# Designing a Minibinder Against an Acidobacteriaceae YjbR Protein

The target is a YjbR protein from Acidobacteriaceae; the sequence shown may be one domain of it. The binder is an 88-residue minibinder.

Target sequence: MTNTEAIERFRRIALGLPGAAEGSHAGAADFRVNDRIFVTLAYAARNQGTLKLTLKQQADFLAERSDIFEAVHGGWGRMGMTLIRLDADEDILSGAITTAYRNVVSKAATKRRAAKK

Starting binder sequence: MKKYVKRFKKFLKKAKKLNKKEFMEAMDDFYDELLDEMYRDARKEYKRLKKKGFSPEEIKKKMDKFFEKRMRLVDKIFDILLDKLEKR

The predicted pose of the binder on its target:
Amino acid sequence: MTNTEAIERFRRIALGLPGAAEGSHAGAADFRVNDRIFVTLAYAARNQGTLKLTLKQQADFLAERSDIFEAVHGGWGRMGMTLIRLDADEDILSGAITTAYRNVVSKAATKRRAAKK
Amino acid sequence: MKKYVKRFKKFLKKAKKLNKKEFMEAMDDFYDELLDEMYRDARKEYKRLKKKGFSPEEIKKKMDKFFEKRMRLVDKIFDILLDKLEKR
């Protein structure tokens, strides 16, 4: 699979999720739901996508497939920002993207509840 | 860049009395807020540079620098916050 094909697959999976929209930052694609980013292609030139994960999710993915997942270096990675190889098996890629998506959707619902209190 | 430092100081004041679990939850929200704001700022800067007529190569270089500066500052903020979390 070429890097271009892998990038397009990532795009397709991200945009297939309900309410997902594509944006850009610094010339790289980002993907949003409720106007909040869940995944990006900022590292696409390195054959990697970025995922916004919880620390537990990151730890679990790294423990299972350290050949596919990598924590972003520094404080961002320590907060759950995670890299995934774009050429990963489609089931793994789709599952990881969906996980990041659900984090954003779930957090928006929790935040609206807290604000009402 | 000053707005990220202001947000950090405001967070520290707000988080002063939080227990470890509450601090982690607030820090996670703060991370999300800073990430979203940084990407919005980058989109605005990209549009500004395009309107000024810079070449694609010049825009890429300027945006890399713009983003790197902000990434480094936020990175340092979260290293500090993670250390404070561990001490609670």

Everything here, structures and outcomes alike, was computed, and no binding was measured in a laboratory.

The target site mixes nonpolar and positively charged surface. Trp76 and Met79 sit on helices, with Ile37 and Met81 on strands nearby. Around them lie Arg32, Lys52, Arg78 and Lys107. Loops carrying Ser24, His25, Ala26 and Gly74 complete the site.

The starting binder met this surface with helices 2 and 3. Its Tyr31, Leu35, Phe78 and Leu82 packed against the target, while several aspartates paired with the target's basic residues. Each design below mutated the incumbent, meaning the best design so far, and was compared with it.

## 1. D29L and D83E

With D29L and D83E introduced together, the modelled interface deteriorated. In the incumbent, binder Asp29 on helix 2 formed a salt bridge with target Lys107, and binder Asp83 on helix 3 formed one with target Arg78. The variant could not be placed reliably, so its new contacts are unknown. Leucine has no charge to offer Lys107, which probably hurt; D83E kept its charge, so its share is unclear. The incumbent stayed.

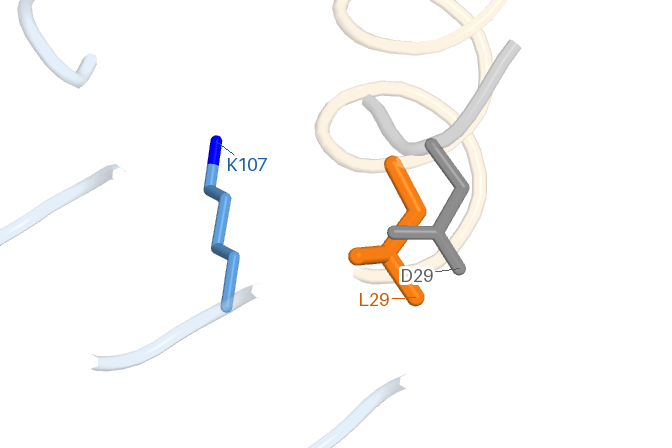
D29L in close-up, with the old binder side chain in gray, the new one in orange and target Lys107 in blue. Throughout, dashed lines are the polar contacts of just the one model drawn; the text counts only contacts that most of the models share.

## 2. D29Q and Y31M

This design combined D29Q and Y31M, and it underperformed the incumbent in silico. Binder Asp29 had paired with target Lys107, while Tyr31, also on helix 2, had packed on Lys52, Trp76 and Met79. Again no dependable placement emerged. Glutamine is polar but uncharged, so losing the attraction to Lys107 may have contributed, though the effect of Y31M cannot be separated. Neither mutation was kept.

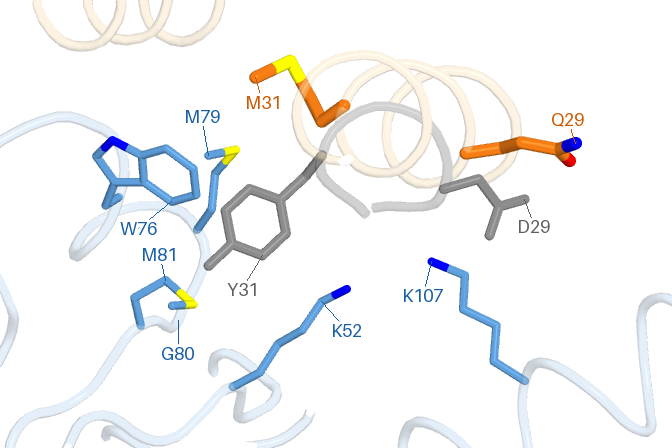
D29Q and Y31M, shown with target residues Lys52, Trp76, Met79, Gly80, Met81 and Lys107.

## 3. D28E and F78M

For D28E with F78M, predicted binding was essentially unchanged, and the incumbent remained. Binder Asp28 had held target Lys107 through a salt bridge and a hydrogen bond from its own backbone; Glu28 only grazed Lys107 and Met79. On helix 3, Met78 kept the packing of Phe78 on target Gly75 and Met79, plausibly because both side chains are large and nonpolar. Elsewhere, binder Arg43 gained a salt bridge with target Asp35, while Tyr31 lost its packing on Lys52.

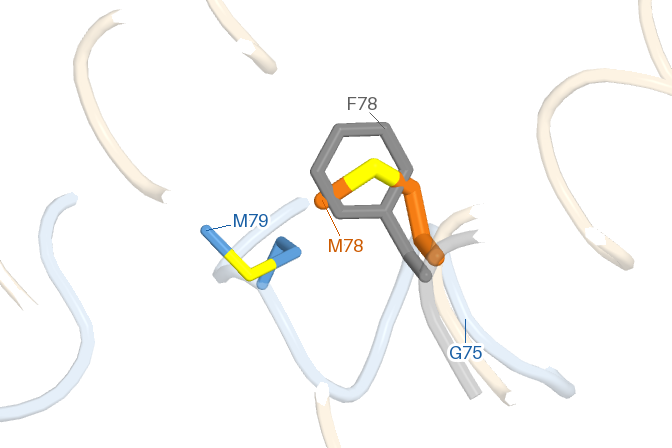
F78M beside target residues Gly75 and Met79.

## 4. K60L and V74S

Both mutations here, K60L and V74S, fell on helix 3, and computed binding went up by a large margin. Position 60 had no steady target contact before or after, and Ser74 packed on target Trp76 just as Val74 had. Around them, binder Asp28 gained a salt bridge with Lys52 and Leu34 gained packing on Trp76. Against that, Leu35 lost Lys52, Met38 and Asp75 lost their packing on Trp76, and Arg40 now sat near the like-charged Arg32. These contacts do not account for so large a gain. Both mutations were carried forward.

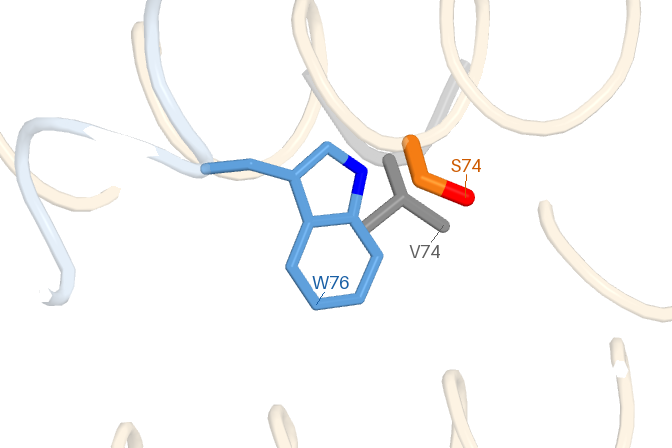
V74S and its neighbor on the target, Trp76.

## 5. Y46R and D79E

Y46R on helix 2 was paired with D79E on helix 3, and the modelled interface improved. Binder Tyr46 had packed on target His25 and Ala26; Arg46 instead packed on Gly27 and hydrogen-bonded to its backbone. Glu79 kept the hydrogen bond to the Gly75 backbone and the salt bridge with Arg78, and added packing on Gly74 and Gly75, perhaps because glutamate is longer than aspartate. Binder Asp28 also came to pack on Lys107, and Asp64 on the target's own Arg46. This design became the incumbent with both mutations.

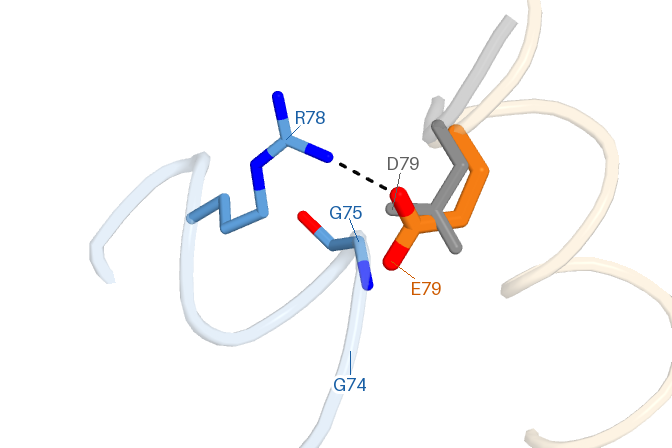
D79E, drawn with target residues Gly74, Gly75 and Arg78.

## 6. R40E and L82S

Together, R40E and L82S were expected to make a much weaker binder. Binder Arg40 had sat near target Arg32, a like-charged neighbor, but Glu40 found no steady contact in its place. Leu82 had packed on Arg78 and Met79; Ser82 touched neither steadily, and losing that nonpolar side chain is a plausible cost. The whole pose also shifted: binder Asp28 lost its salt bridge with Lys52 and its packing on Lys107, while Tyr31 moved from Lys52 toward Gly75 and Trp76. The incumbent was retained.

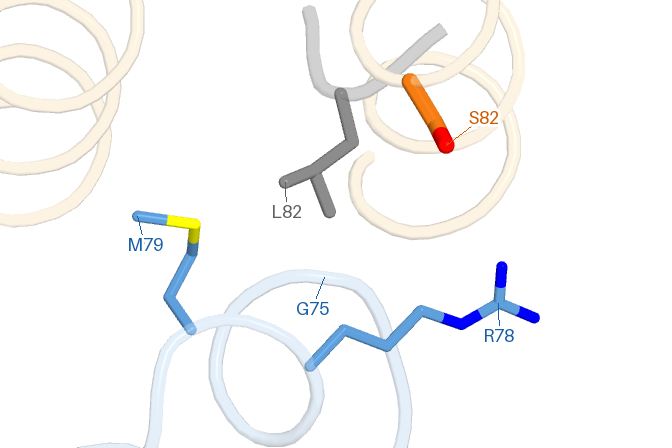
L82S near target residues Gly75, Arg78 and Met79.

## 7. R43M, R46H and F78T

R43M, R46H and F78T were made at once, and predicted binding was sharply reduced. Binder Arg43 had packed on target Ser24 and hydrogen-bonded to the Gly23 backbone, despite having Arg32 close by. Arg46 had engaged Gly27, and Phe78 had packed on Gly75, Trp76 and Met79. The variant had no trustworthy placement. Threonine is much smaller than phenylalanine, so poorer cover over the nonpolar surface may be part of the loss, but the three changes cannot be separated. None was adopted.

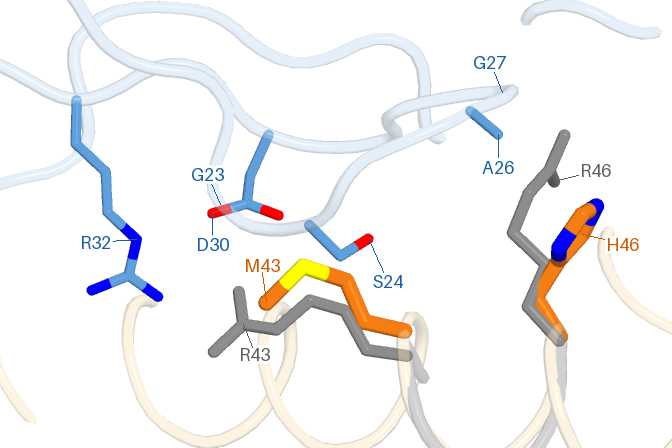
R43M and R46H laid onto the earlier design's pose, with target residues Gly23, Ser24, Ala26, Gly27, Asp30 and Arg32.

## 8. D28E, Y39D and D75L

The next design carried D28E, Y39D and D75L, and in silico it fell far behind the incumbent, which stayed. Binder Asp28 had paired with target Lys52 and Lys107. Tyr39 had packed on Ala29, Asp30, Ile37, Thr40 and Ala42, with a hydrogen bond to Thr40. Asp75 had hydrogen-bonded to the backbones of Gly75 and Trp76. The new placement was too uncertain to read. A small, charged Asp39 probably could not replace tyrosine's broad packing, though the other two mutations may matter as well.

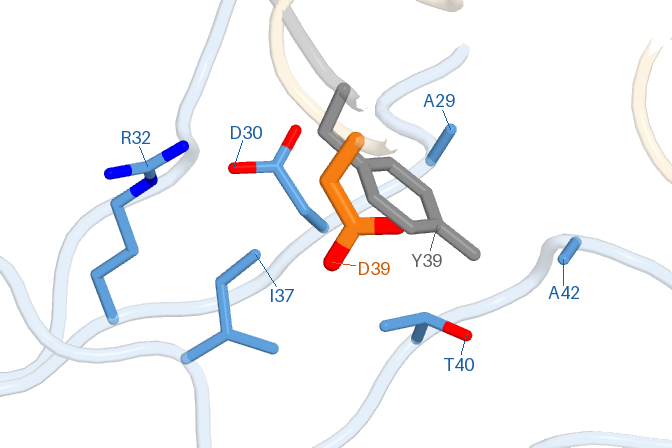
Y39D laid onto the earlier design's pose, with target residues Ala29, Asp30, Arg32, Ile37, Thr40 and Ala42.

## 9. D28S and K61H

D28S and K61H gave a design whose computed binding went down steeply. Binder Asp28 had made salt bridges with target Lys52 and Lys107, whereas Lys61 on helix 3 had only skimmed Ala45. The model gave no reliable view of the replacements. Serine carries no charge, so the two lysines probably lost a partner. The incumbent was unchanged.

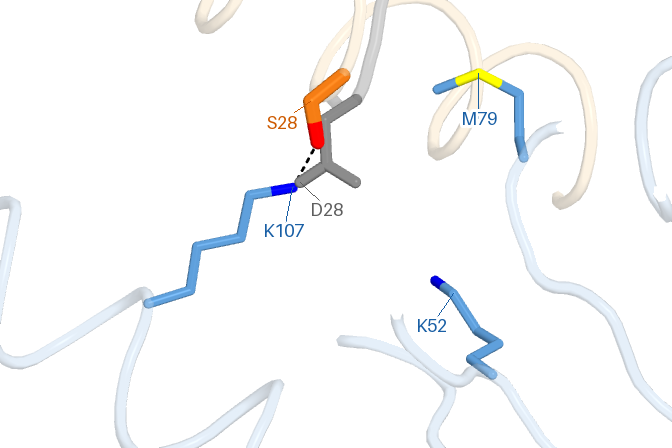
D28S, with target residues Lys52, Met79 and Lys107.

## 10. Y31Q and E79S

With Y31Q and E79S, the design was predicted to be a weaker binder than the incumbent, which held its place. Binder Gln31 kept tyrosine's packing on target Trp76 and Met79 but lost Lys52 and Met81. Ser79 merely brushed Gly75 and Arg78, where Glu79 had formed a salt bridge and a backbone-directed hydrogen bond. The missing charge opposite Arg78 is a likely contributor. Binder Asp28, Asp64 and Met71 also lost packing on Lys107, Arg46 and Met81 of the target.

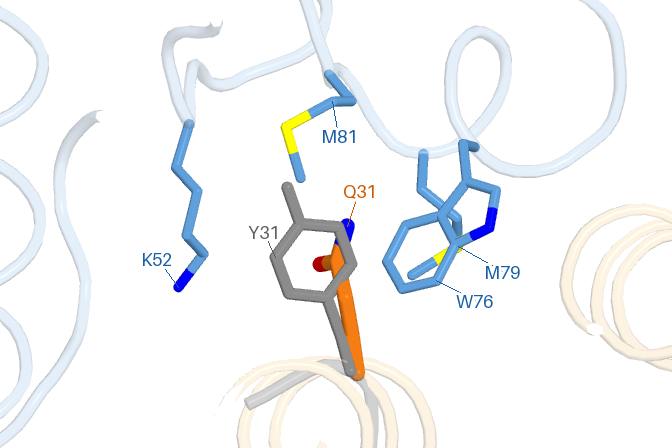
Y31Q among target residues Lys52, Trp76, Met79 and Met81.

## 11. Y39F, R46H and E79D

Y39F, R46H and E79D were combined, and the modelled interface deteriorated badly. In the incumbent, binder Tyr39 packed across Ala29 to Ala42 of the target and hydrogen-bonded to Thr40; Arg46 held Gly27; Glu79 engaged Gly74, Gly75 and Arg78. The variant's own contacts could not be resolved. Phenylalanine lacks the hydroxyl needed for the Thr40 hydrogen bond, but whether that mattered cannot be told from three simultaneous changes. All were dropped.

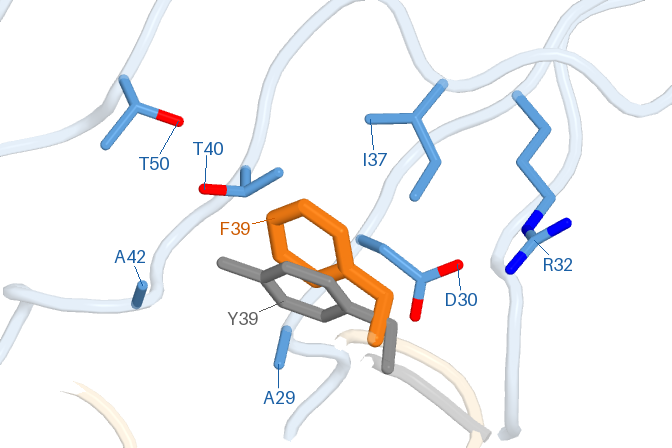
Y39F laid onto the earlier design's pose, with target residues Ala29, Asp30, Arg32, Ile37, Thr40, Ala42 and Thr50.

## 12. Y31F, D64L and D75L

This design joined Y31F to D64L and D75L, and it was expected to bind far more weakly. Binder Tyr31 had packed on target Lys52, Trp76, Met79 and Met81, Asp64 on Arg46, and Asp75 had hydrogen-bonded to the Gly75 and Trp76 backbones. No credible placement was obtained. Leucine's side chain cannot form hydrogen bonds, so D75L probably gave up those links, though its companions may share the blame. The incumbent continued.

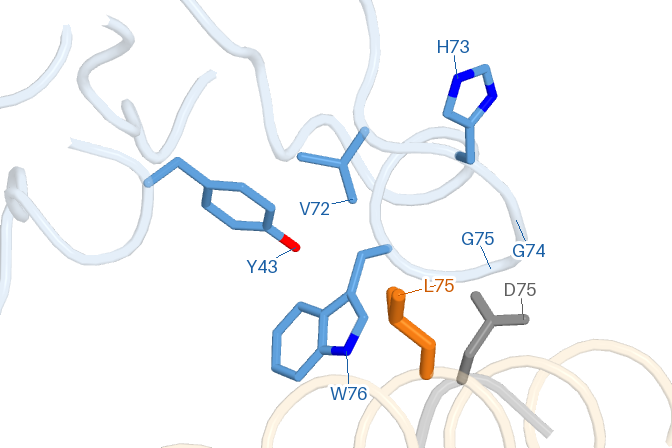
D75L, with target residues Tyr43, Val72, His73, Gly74, Gly75 and Trp76.

## 13. K14E and Y39M

K14E on helix 1 and Y39M on helix 2 were introduced together, and the result outperformed the incumbent in silico. Position 14 had no steady target contact with either residue. Binder Met39 kept the packing on target Asp30, Ile37, Thr40 and Ala42 but gave up the hydrogen bond to Thr40. Long, nonpolar methionine seems to suit this patch. Binder Met38 also gained Trp76, Leu60 gained Ala44 and Asp64 gained Ala45, while Asp28 lost its packing on Lys107. Both mutations were kept.

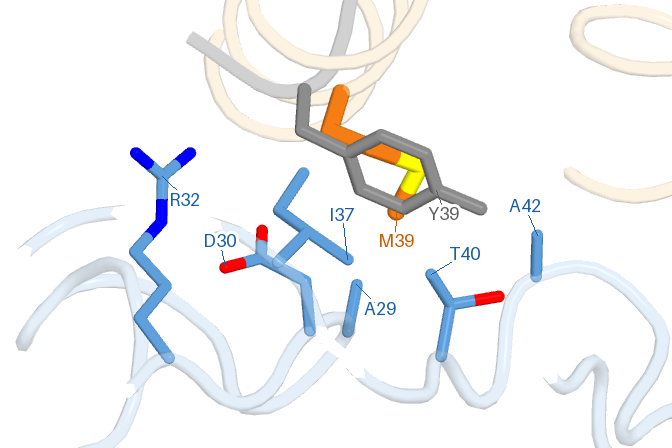
Y39M against target residues Ala29, Asp30, Arg32, Ile37, Thr40 and Ala42.

## 14. D28P and R46H

D28P was tried alongside R46H, and predicted binding dropped heavily. Binder Asp28 had bridged to target Lys52 and Lys107; by now Arg46 only lightly touched Ala26 and Gly27. The variant's placement was not dependable. Proline tends to disrupt helices, and position 28 lies on helix 2, so D28P is a reasonable suspect, though not an isolated one. The incumbent survived.

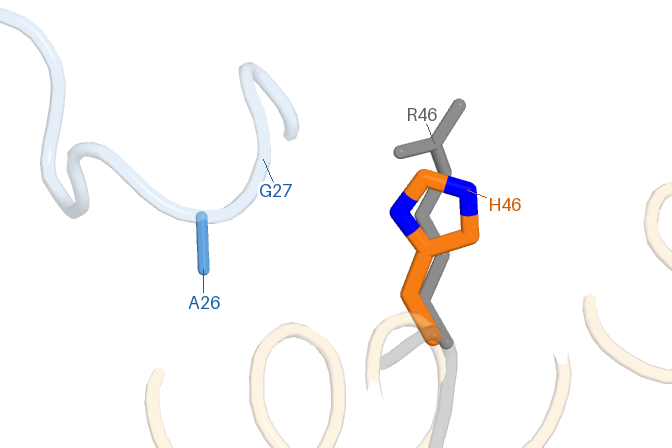
R46H laid onto the earlier design's pose, with target residues Ala26 and Gly27.

## 15. L34F, D36S and E79D

L34F, D36S and E79D made up this design, which was a weaker binder by prediction. Binder Phe34 still packed on target Trp76. Ser36 swapped a salt bridge with Arg32 for a hydrogen bond, and Asp79 kept its polar links to Gly75 and Arg78 but lost packing on Gly75. Binder Asp28, Asp29 and Asp32 also lost salt bridges with Lys52 or Lys107, outweighing one gained between Asp83 and Arg78. Fewer charge pairs may explain the decline. No mutation was retained.

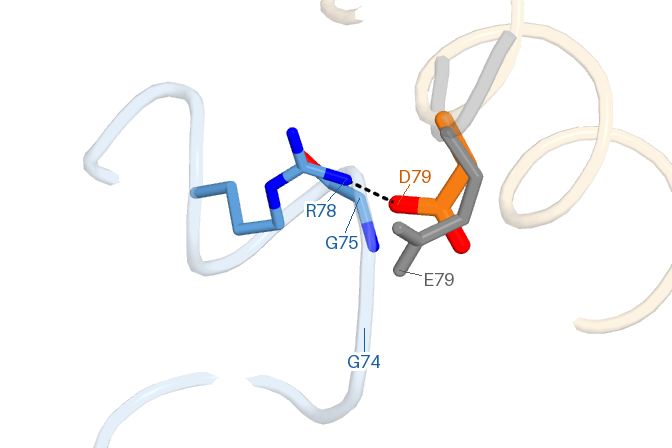
E79D facing target residues Gly74, Gly75 and Arg78.

## 16. R43N, S74T and F78L

The mutations R43N, S74T and F78L were made together, and the modelled interface improved. Binder Arg43 had a salt bridge with target Asp30 but sat near like-charged Arg32. Asn43 hydrogen-bonded to Asp30 and to the Ala29 backbone, so it may have eased the repulsion while keeping polar contact. Thr74 preserved serine's packing and hydrogen bond at Trp76. Leu78 held Gly75 and Trp76 but released Met79. Binder Tyr31 gained a hydrogen bond to the Met81 backbone, while Asp28 lost its salt bridge with Lys52. All three mutations entered the new incumbent.

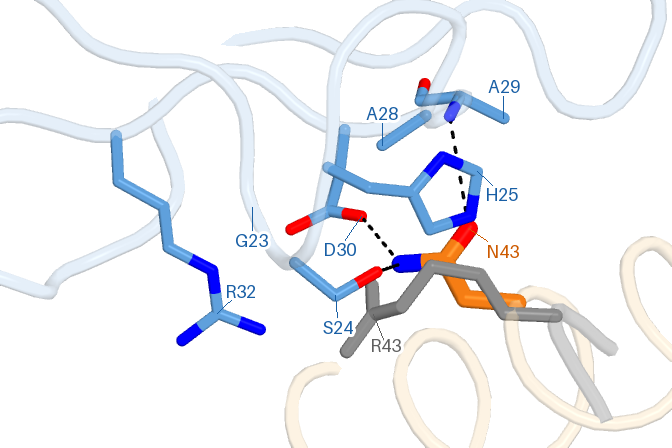
R43N, with target residues Gly23, Ser24, His25, Ala28, Ala29, Asp30 and Arg32.

## 17. M27P, L35V and E68D

M27P, L35V and E68D were combined, and computed binding went down by a wide margin. Binder Pro27 scarcely reached target Met79, on which Met27 had packed. Val35 kept Ile37, Trp76 and Met81 but lost Lys52. Asp68 preserved glutamate's hydrogen bond to Tyr43 and salt bridge with target Arg46. Proline's tendency to break helices is one plausible cause. Tyr31 also lost its hydrogen bond to the Met81 backbone. The incumbent stood.

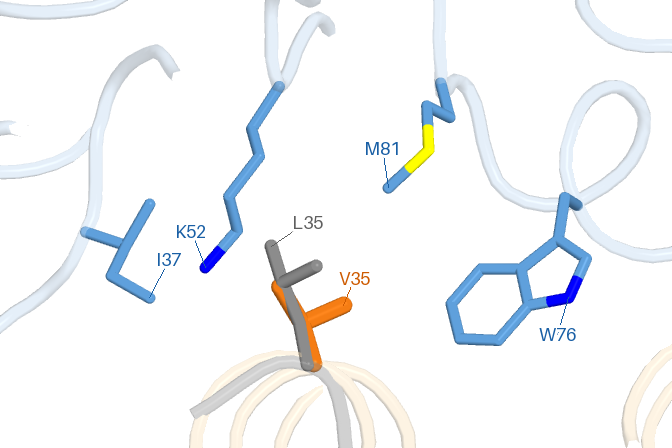
L35V beside target residues Ile37, Lys52, Trp76 and Met81.

## 18. D36M and L78A

D36M and L78A produced a design that fared far worse in the predictions, leaving the incumbent in place. Binder Met36 packed on target Arg32, Arg36 and Ile37 but lost aspartate's salt bridge with Arg32. Ala78 kept Gly75 and lost Trp76, a likely consequence of its small size. Tyr31 lost both its contacts with Met81, and Glu79 its packing on Gly74. A new salt bridge between binder Glu33 and target Arg36 did not make up for this.

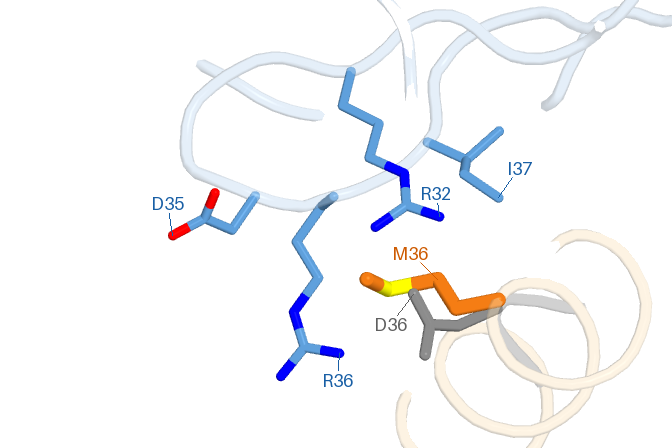
D36M, with target residues Arg32, Asp35, Arg36 and Ile37.

## The best design

The best design overall was the one from section 16, predicted to be a far stronger binder than the start. Relative to that start it carries K14E, Y39M, R43N, Y46R, K60L, V74T, F78L and D79E.

Final binder sequence: MKKYVKRFKKFLKEAKKLNKKEFMEAMDDFYDELLDEMMRDANKERKRLKKKGFSPEEILKKMDKFFEKRMRLTDKILEILLDKLEKR

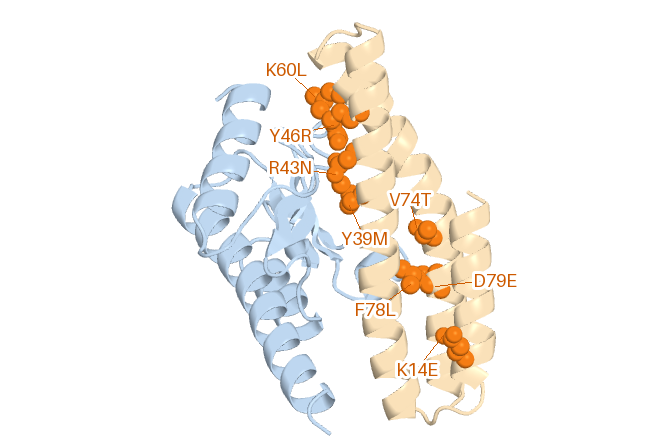
The whole final complex, with the target in pale blue, the binder in pale orange and the side chains that differ from the start as orange spheres.

## What this target wants from a binder

The predictions favor a nonpolar core flanked by acids. On the binder, Tyr31, Leu35, Leu78 and Leu82 cover the target's Trp76, Met79 and Met81 region. Every replacement of Tyr31 came in a losing design. At position 78, large nonpolar side chains held up, while designs with threonine or alanine fell sharply. Position 39 favors methionine, which packs around Ile37 and Thr40; the companion change K14E touched nothing on the target.

Acids at 28, 29, 32 and 36 face the target's Arg32, Lys52 and Lys107. Designs that neutralized 28, 29 or 36 all lost ground, always with other mutations present. Position 79 seems to prefer glutamate, near Arg78 and Gly75, and Asp75 appears worth keeping for its hydrogen bonds to the target backbone. At position 43, asparagine did well where methionine had not, which suggests a polar, uncharged side chain.

What to avoid, on this evidence, is proline in helix 2, leucine at 75 and small side chains at 78 or 82. Because mutations always came in groups, these are leanings to test one at a time, not settled rules.